The target is an AMMECR1 domain-containing protein from Chloroflexota.

Target sequence: MVPALSHEEKTTLLQLARQSLESAVQGGSLPAPDPQRSSPRLRRPGASFVTLTRHGALRGCIGALQASRALEEDVIEHAAAAGLEDFRFPPVQPNELADLRIEVSVLTDPQPLAYHTPDELLRSLRPNTDGVILMSGLHRATFLPQVWEKVPEAELFLDLLCEKAGLPQRAWRRGDLQVLTYQVESFDEGEAGGQA

Starting minibinder: GLEEFKRNLERIAEATKSPEIRRLALEAIRILDEYGGEYEEDDVYFPLMVNGEFIELRLLRLRPSTSKQRRLKKRFYRTMYELVKKVREQ

Backbone model:
Amino acid sequence: MVPALSHEEKTTLLQLARQSLESAVQGGSLPAPDPQRSSPRLRRPGASFVTLTRHGALRGCIGALQASRALEEDVIEHAAAAGLEDFRFPPVQPNELADLRIEVSVLTDPQPLAYHTPDELLRSLRPNTDGVILMSGLHRATFLPQVWEKVPEAELFLDLLCEKAGLPQRAWRRGDLQVLTYQVESFDEGEAGGQA
Amino acid sequence: GLEEFKRNLERIAEATKSPEIRRLALEAIRILDEYGGEYEEDDVYFPLMVNGEFIELRLLRLRPSTSKQRRLKKRFYRTMYELVKKVREQ
């Protein structure tokens, strides 16, 4: 029963993300949310990720699966992390900041996906829409919806997700895994990035 | 978690033919052994191909509370960037 984000709330989150990234890159402290721009929805626990692109290419992407802190605080943390803690990339430097575009993604609560057969599981997944969680005892893993861009075929998607969970690739074919799905609401700074 | 991350670094060190990659993987393990602080897991992982073996690393976000832990955190991420860069250059 979490309300959708308003335009003003999305703008606030994007501005917090930009402020956090720039402060972190410049060696400063992370910002605190401004009480006058905050809202009950932004103070509610939420899970987010922050994606940085530069010239249309991925530059960093960090987030969390589980809501553990206020959404606004989660965004602040993940913006700094996307700039400095994604070891696929060197730390963002100050001279890159004007070229970066920030996207914030907020996760919906995961919902169990009911299925009886592996074929039903395959048909139930929605490429480019569903984030997928697999669980079997202590084995668990997720792929965000954007993984579909690299792995559009559901069979391979599930094979790789099983492997990520520490299971044999074909484990999902037994039809006994717990599967949950979630969606992501994403919004970005637009073409002018860095105007904050 | 942390032990799984270190085990995958060990697999990288064992699989690679590159002394540089081996050194970086072992350095990252030593940093994590010294760290002693809190950490968070992330759902981002980095698939690597090392000498024909597929080895994945899950992102660890270190959450230091002391000056020593903050220094170790900075060294860890620099070391990991160089490791991943060297693996990709092969």

Every structure and every gain, loss or lack of change described here was computed rather than measured.

## Mutant 1: V84P

V84P was predicted to weaken binding relative to the starting design. Val84, in the binder's third helix, had rested against target Phe87, and the mutant could not be placed reliably on the target. Proline lacks the backbone hydrogen that a helix needs, so it may have distorted this stretch.

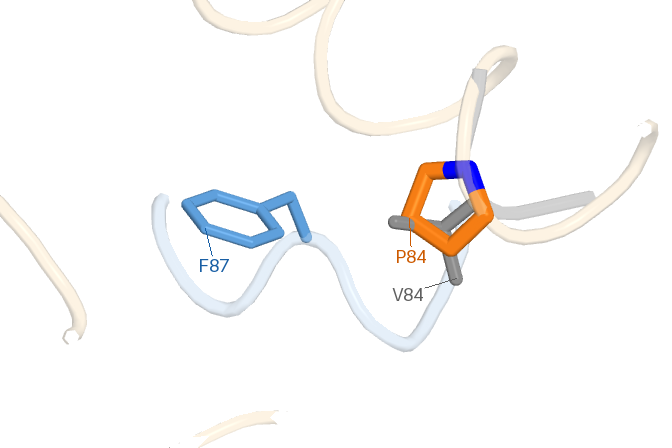
V84P overlaid on the earlier pose near target Phe87, with the old side chain gray, the new one orange and the target blue. Throughout, dashed lines are the polar contacts of just the one model drawn; a bond that most other predictions lack is treated as absent in the text.

## Mutant 2: F46W

Predicted affinity fell with F46W. Phe46, on the binder's second strand, had lain against target loop residues Asp86, Phe87 and Arg88. No convincing complex emerged with tryptophan, which suggested that its larger ring did not fit there.

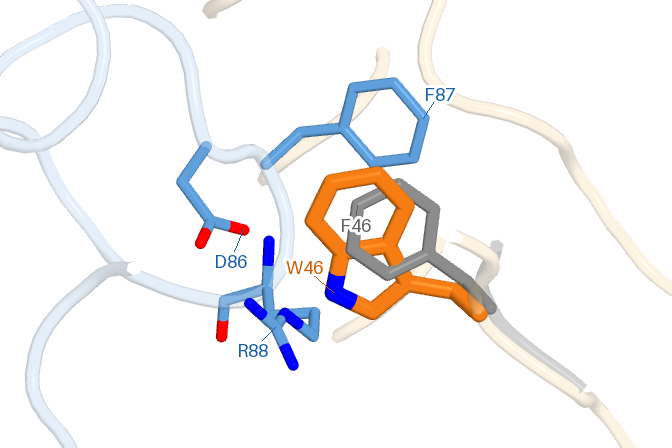
F46W overlaid on the earlier pose, beside target Asp86, Phe87 and Arg88.

## Mutant 3: F5V+R61N+K73Y

F5V+R61N+K73Y was expected to be a weaker binder, leaving the start as the running best. Binder Phe5 had touched target Phe87 from the first helix, binder Arg61 had hydrogen-bonded to target His78, and binder Lys73 had formed a salt bridge with target Glu85. The mutations shrank a hydrophobic side chain and removed two positive charges, but the resulting pose was uncertain and none could be blamed alone.

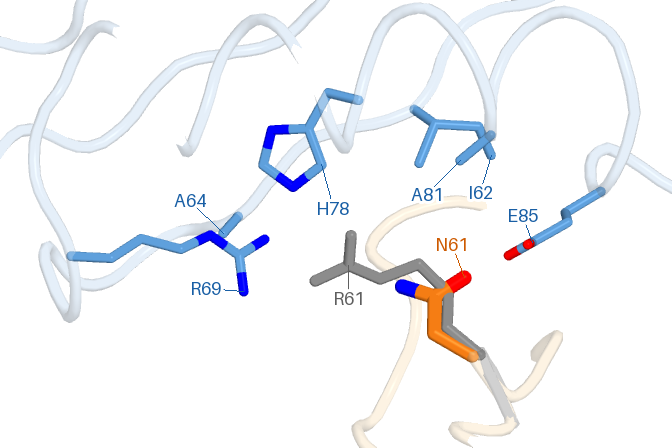
R61N overlaid on the earlier pose, near target Arg69, His78 and Glu85.

## Mutant 4: K73R

K73R left predicted binding about the same and was not kept. From the binder's third helix, arginine maintained the salt bridge to target Glu85, though without lysine's close packing. Either positive side chain appeared to serve.

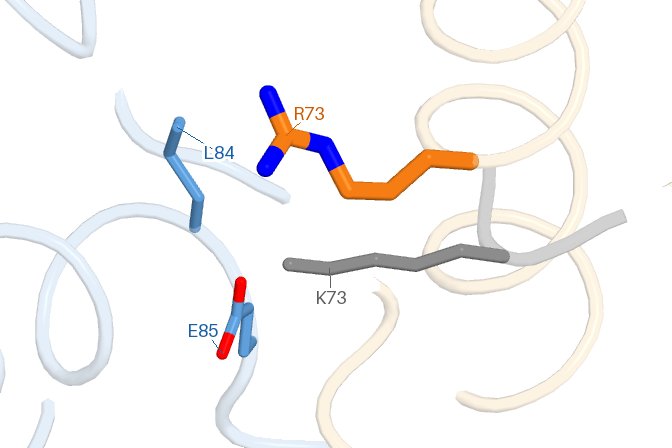
K73R beside target Leu84 and Glu85.

## Mutant 5: F46M+F54V+R63K

F46M+F54V+R63K was predicted to strengthen binding and became the running best. Binder Met46 still met target Phe87 and Arg88, but no longer Asp86. Binder position 54 lost a marginal contact with target Glu163, while position 63 gave up a salt bridge to target Glu85 and sat near the like-charged target Arg69.

Elsewhere, binder Asp43 gained a backbone-to-backbone hydrogen bond with target Gly63, and binder Leu59 and Arg61 reached target Asp86 and Ala81, respectively. A slimmer residue at 46 may have let the surfaces settle together, though this mutant did not isolate that effect.

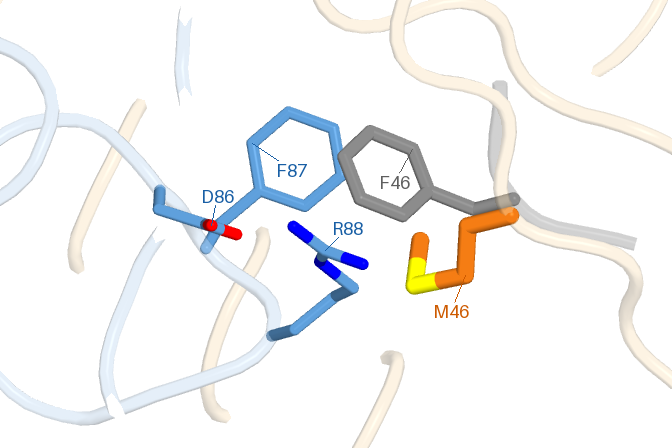
F46M beside target Asp86, Phe87 and Arg88.

## Mutant 6: M46A

With M46A, predicted affinity rose sharply, and the mutation was carried forward. Alanine kept the contact with target Arg88 and lost the one with Phe87, which binder Leu57 now touched. Binder Arg61 also lost a salt bridge to target Glu85. Together with the tryptophan result, this suggested that bulk at position 46 crowded the target loop, and that making room was worth more than the lost contacts.

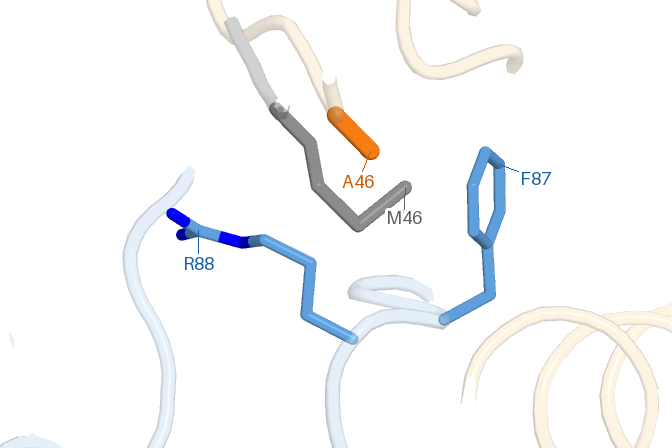
M46A beside target Phe87 and Arg88.

## Mutant 7: E40R

E40R made little difference to predicted affinity and was set aside. On the binder's first strand, Glu40 had paired with target Arg69, whereas arginine sat near that positive charge and paired with target Glu77. Binder Arg61 and Lys63 gained salt bridges to target Glu85, while binder Leu57 and Tyr77 came away from target Phe87. The gains and losses may have cancelled.

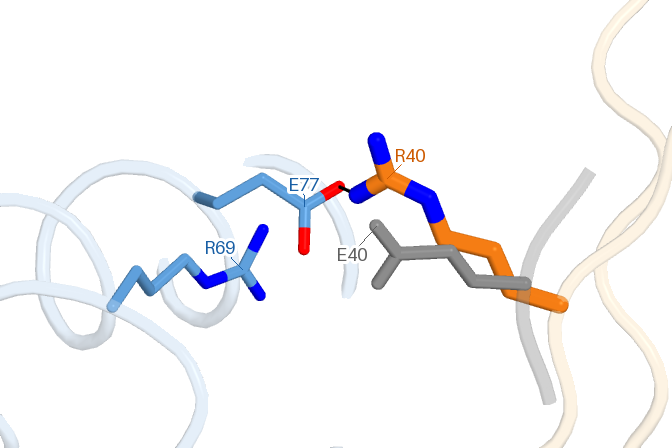
E40R with target Arg69 and Glu77.

## Mutant 8: D42T

Predicted binding was stronger with D42T, which joined the running best. In this binder loop, aspartate had touched target Ile62 and Gly63, while threonine touched only Ile62. Binder Arg61 also recovered its salt bridge to target Glu85. A neutral side chain with a methyl group plausibly suited the hydrophobic isoleucine better than a carboxylate did.

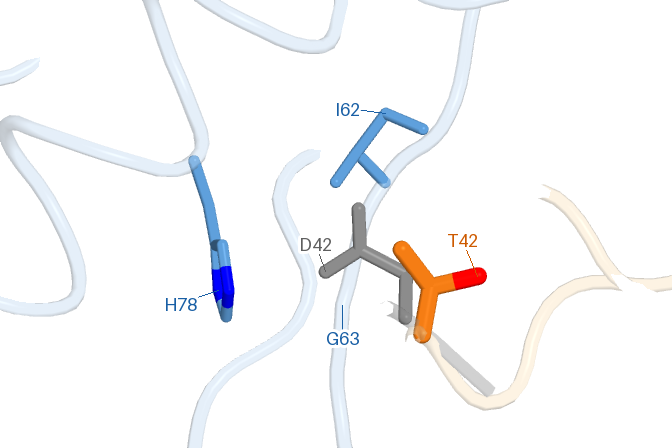
D42T near target Ile62, Gly63 and His78.

## Mutant 9: E40H+D43E+L57I

E40H+D43E+L57I was expected to be a much weaker binder and was dropped. Binder His40 only grazed target Arg69, losing the salt bridge. Binder Glu43 kept the backbone bond to target Gly63 and reached target Phe49 and Arg140, but lost aspartate's hydrogen bond to the backbone of target Leu65. Binder Ile57 still met target Phe87, and binder Arg58 came near the like-charged target Arg140. Lost polar bonds and new repulsion may both have contributed.

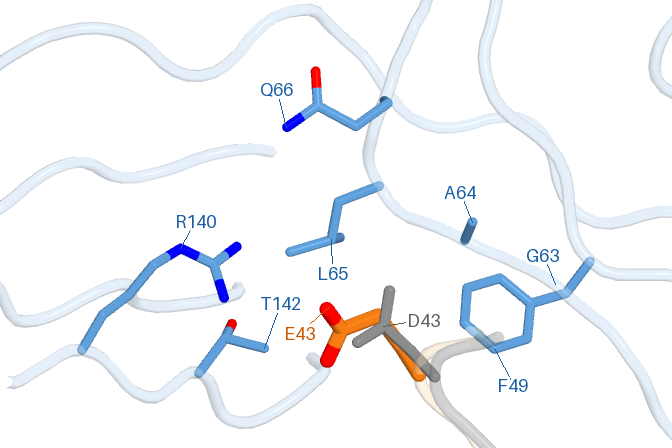
D43E among target Phe49, Gly63, Ala64, Leu65 and Arg140.

## Mutant 10: D43L+Y81K+R88W

D43L+Y81K+R88W lowered predicted affinity and was not kept. Binder Leu43 retained the backbone bond to target Gly63, but its side chain could not hydrogen-bond to target Leu65. Binder Lys81 traded tyrosine's packing against target Arg88, Phe89 and Pro90 for hydrogen bonds to the nearby target backbone and contacts with Phe87 and Pro91. Binder Trp88 leaned on target Arg88, while binder Val44 lost target Phe49. The new contacts apparently did not repay the losses.

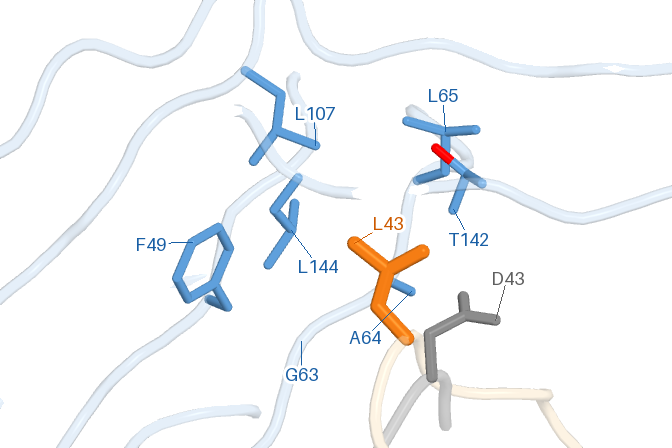
D43L among target Phe49, Gly63, Ala64 and Leu65.

## Mutant 11: L57W+R61H+Y81T

Predicted binding was weaker for L57W+R61H+Y81T, so the running best stood. Binder Trp57 remained against target Phe87. Binder His61 made hydrogen bonds to target Glu77 and Glu85 where arginine had made salt bridges, and binder Thr81 only brushed the target loop that tyrosine had covered. Lost charge pairing, reduced packing or extra bulk at 57 could each have played a part.

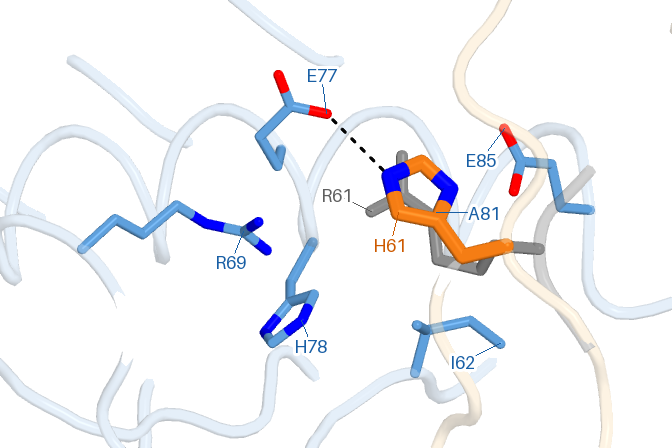
R61H near target Ile62, Glu77, Ala81 and Glu85.

## Mutant 12: E41V

E41V had no appreciable effect on predicted binding and was not adopted. Glu41, on the binder's first strand, had scarcely reached target Ala64, and valine made no lasting contact, as would fit a position at the edge of the interface.

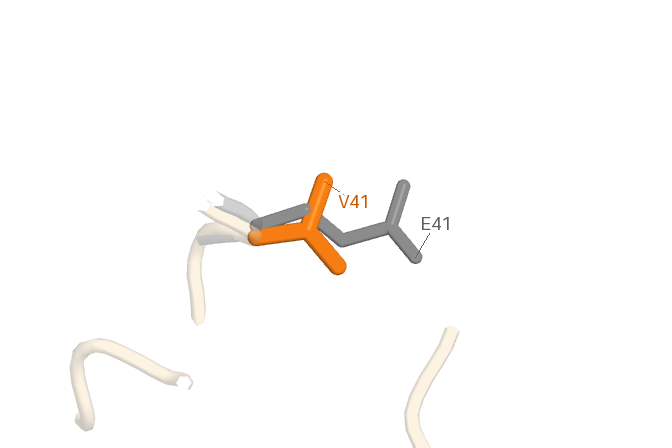
E41V, with no target residue close enough to be drawn.

## Mutant 13: E40D+L57I+M80Q

Predicted affinity fell steeply with E40D+L57I+M80Q, which was discarded. The contacts did not explain this: binder Asp40 still paired with target Arg69, and binder Ile57 and Gln80 still touched target Phe87. Polar glutamine may have suited that ring less well than methionine. L57I was also present in the large loss of mutant 9, but was not isolated in either case.

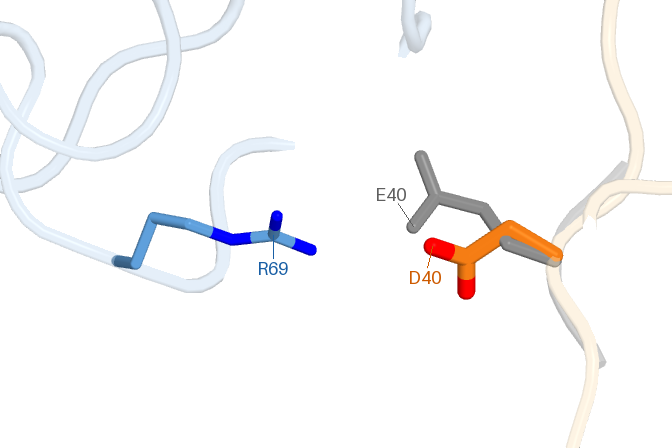
E40D beside target Arg69, with the old binder overlaid on the new pose.

## Mutant 14: Y81S

Y81S was expected to bind about as well as the running best and was not kept. From the binder's third helix, tyrosine had covered target Arg88, Phe89 and Pro90, whereas serine only skimmed that loop. The ring seemed to contribute less than its contacts implied, making position 81 a less likely cause of the loss in mutant 11.

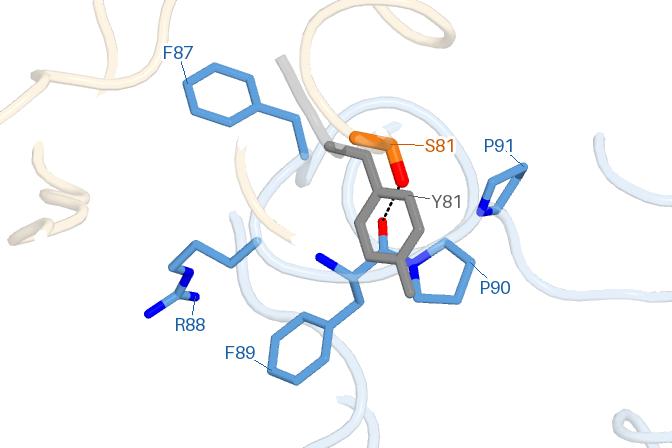
Y81S beside the target loop from Phe87 to Pro91.

## Mutant 15: D43G+L60P+Y77L

Predicted affinity held steady with D43G+L60P+Y77L, and the running best stayed. Binder Gly43 lost its contacts with target Ala64 and Leu65 but kept the bond to Gly63, which needs no side chain. Binder Leu77 preserved tyrosine's contacts with target Glu85 and Phe87. Binder Pro60 and Phe76 closed on that phenylalanine as Leu57 left it, possibly offsetting any cost.

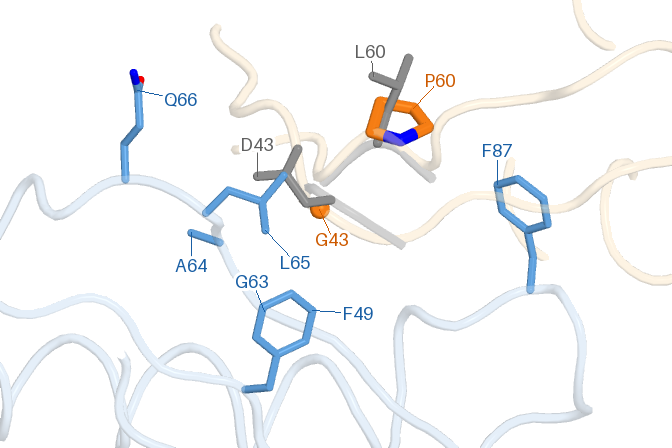
D43G and L60P with target Gly63, Ala64, Leu65 and Phe87.

## Mutant 16: Y77L

Y77L alone left predicted binding essentially unchanged and was not retained. Leucine again met target Glu85 and Phe87, and binder Phe76 again replaced Leu57 against the ring, so this mutation was enough to cause that exchange. Tyrosine's hydroxyl and aromatic character appeared dispensable.

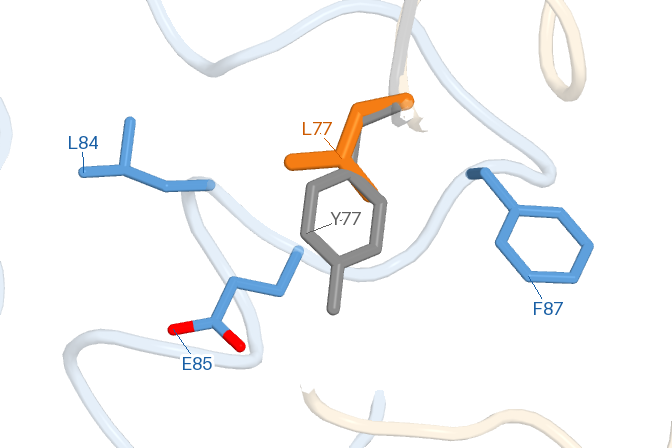
Y77L near target Leu84, Glu85 and Phe87.

## Mutant 17: L59F

L59F was predicted to be neutral for binding and was set aside. Leu59, in a binder loop, had touched target Asp86 and Phe87, and phenylalanine also reached target Ile62 and Arg88. The site seemed to have room for a ring without rewarding it.

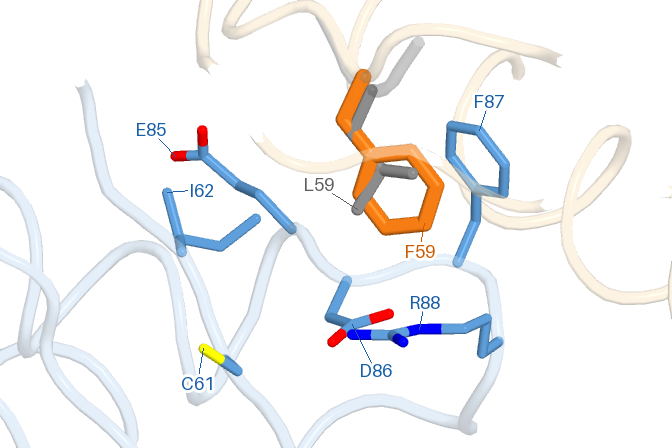
L59F among target Ile62, Asp86, Phe87 and Arg88.

## Mutant 18: R61N

With R61N, predicted affinity stayed about level, and the mutation was not kept. Arg61, on the binder's fourth strand, had touched target Ile62 and Ala81 and formed salt bridges with Glu77 and Glu85. Asparagine engaged only target Glu85, through packing and a hydrogen bond. Relief of repulsion from target Arg69 may have balanced the losses. This pointed toward F5V or K73Y in mutant 3, although the background differed.

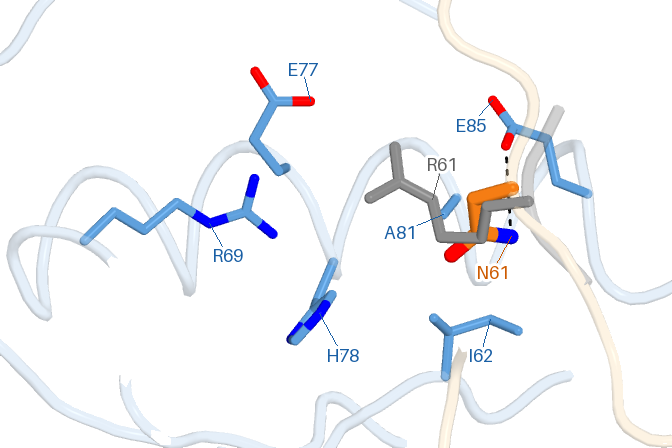
R61N near target Arg69, Glu77 and Glu85.

## The final design and what the target wants

The best design overall was mutant 8, which carried D42T+F46A+F54V+R63K relative to the start and was expected to be a much stronger binder.

Final sequence: GLEEFKRNLERIAEATKSPEIRRLALEAIRILDEYGGEYEETDVYAPLMVNGEVIELRLLRLKPSTSKQRRLKKRFYRTMYELVKKVREQ

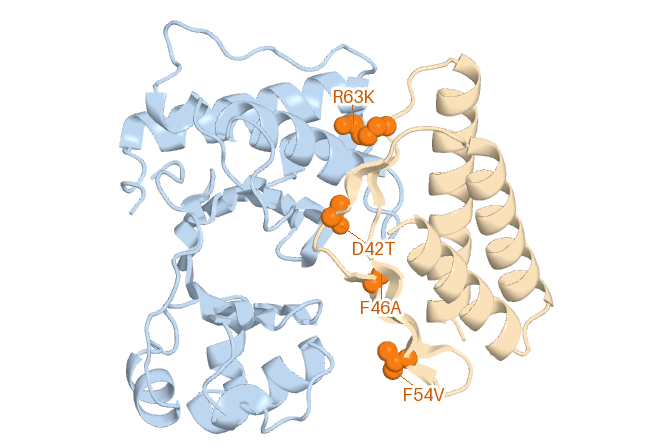
The final complex, with the target pale blue, the binder pale orange and side chains that differ from the start as orange spheres.

The predictions favored a hydrophobic cradle for target Phe87, formed by binder Phe5, Leu57, Leu59, Tyr77, Met80 and Val84, with a small side chain at binder position 46. Alanine there gave the clearest single gain. At a second patch, target Phe49 and Cys61 to Leu65, they favored neutral threonine over aspartate at binder position 42, alongside the backbone hydrogen bond of Asp43 and the packing of Val44.

The charged contacts of binder Glu40, Arg61 and Lys73 with target Arg69, Glu77 and Glu85 each tolerated the one substitution tried alone, as did binder positions 59, 77 and 81. The predictions argued against bulk at binder position 46 and proline at 84. More tentatively, since these mutations came only in combinations, they argued against disturbing the cradle with valine at 5, isoleucine or tryptophan at 57, or glutamine at 80.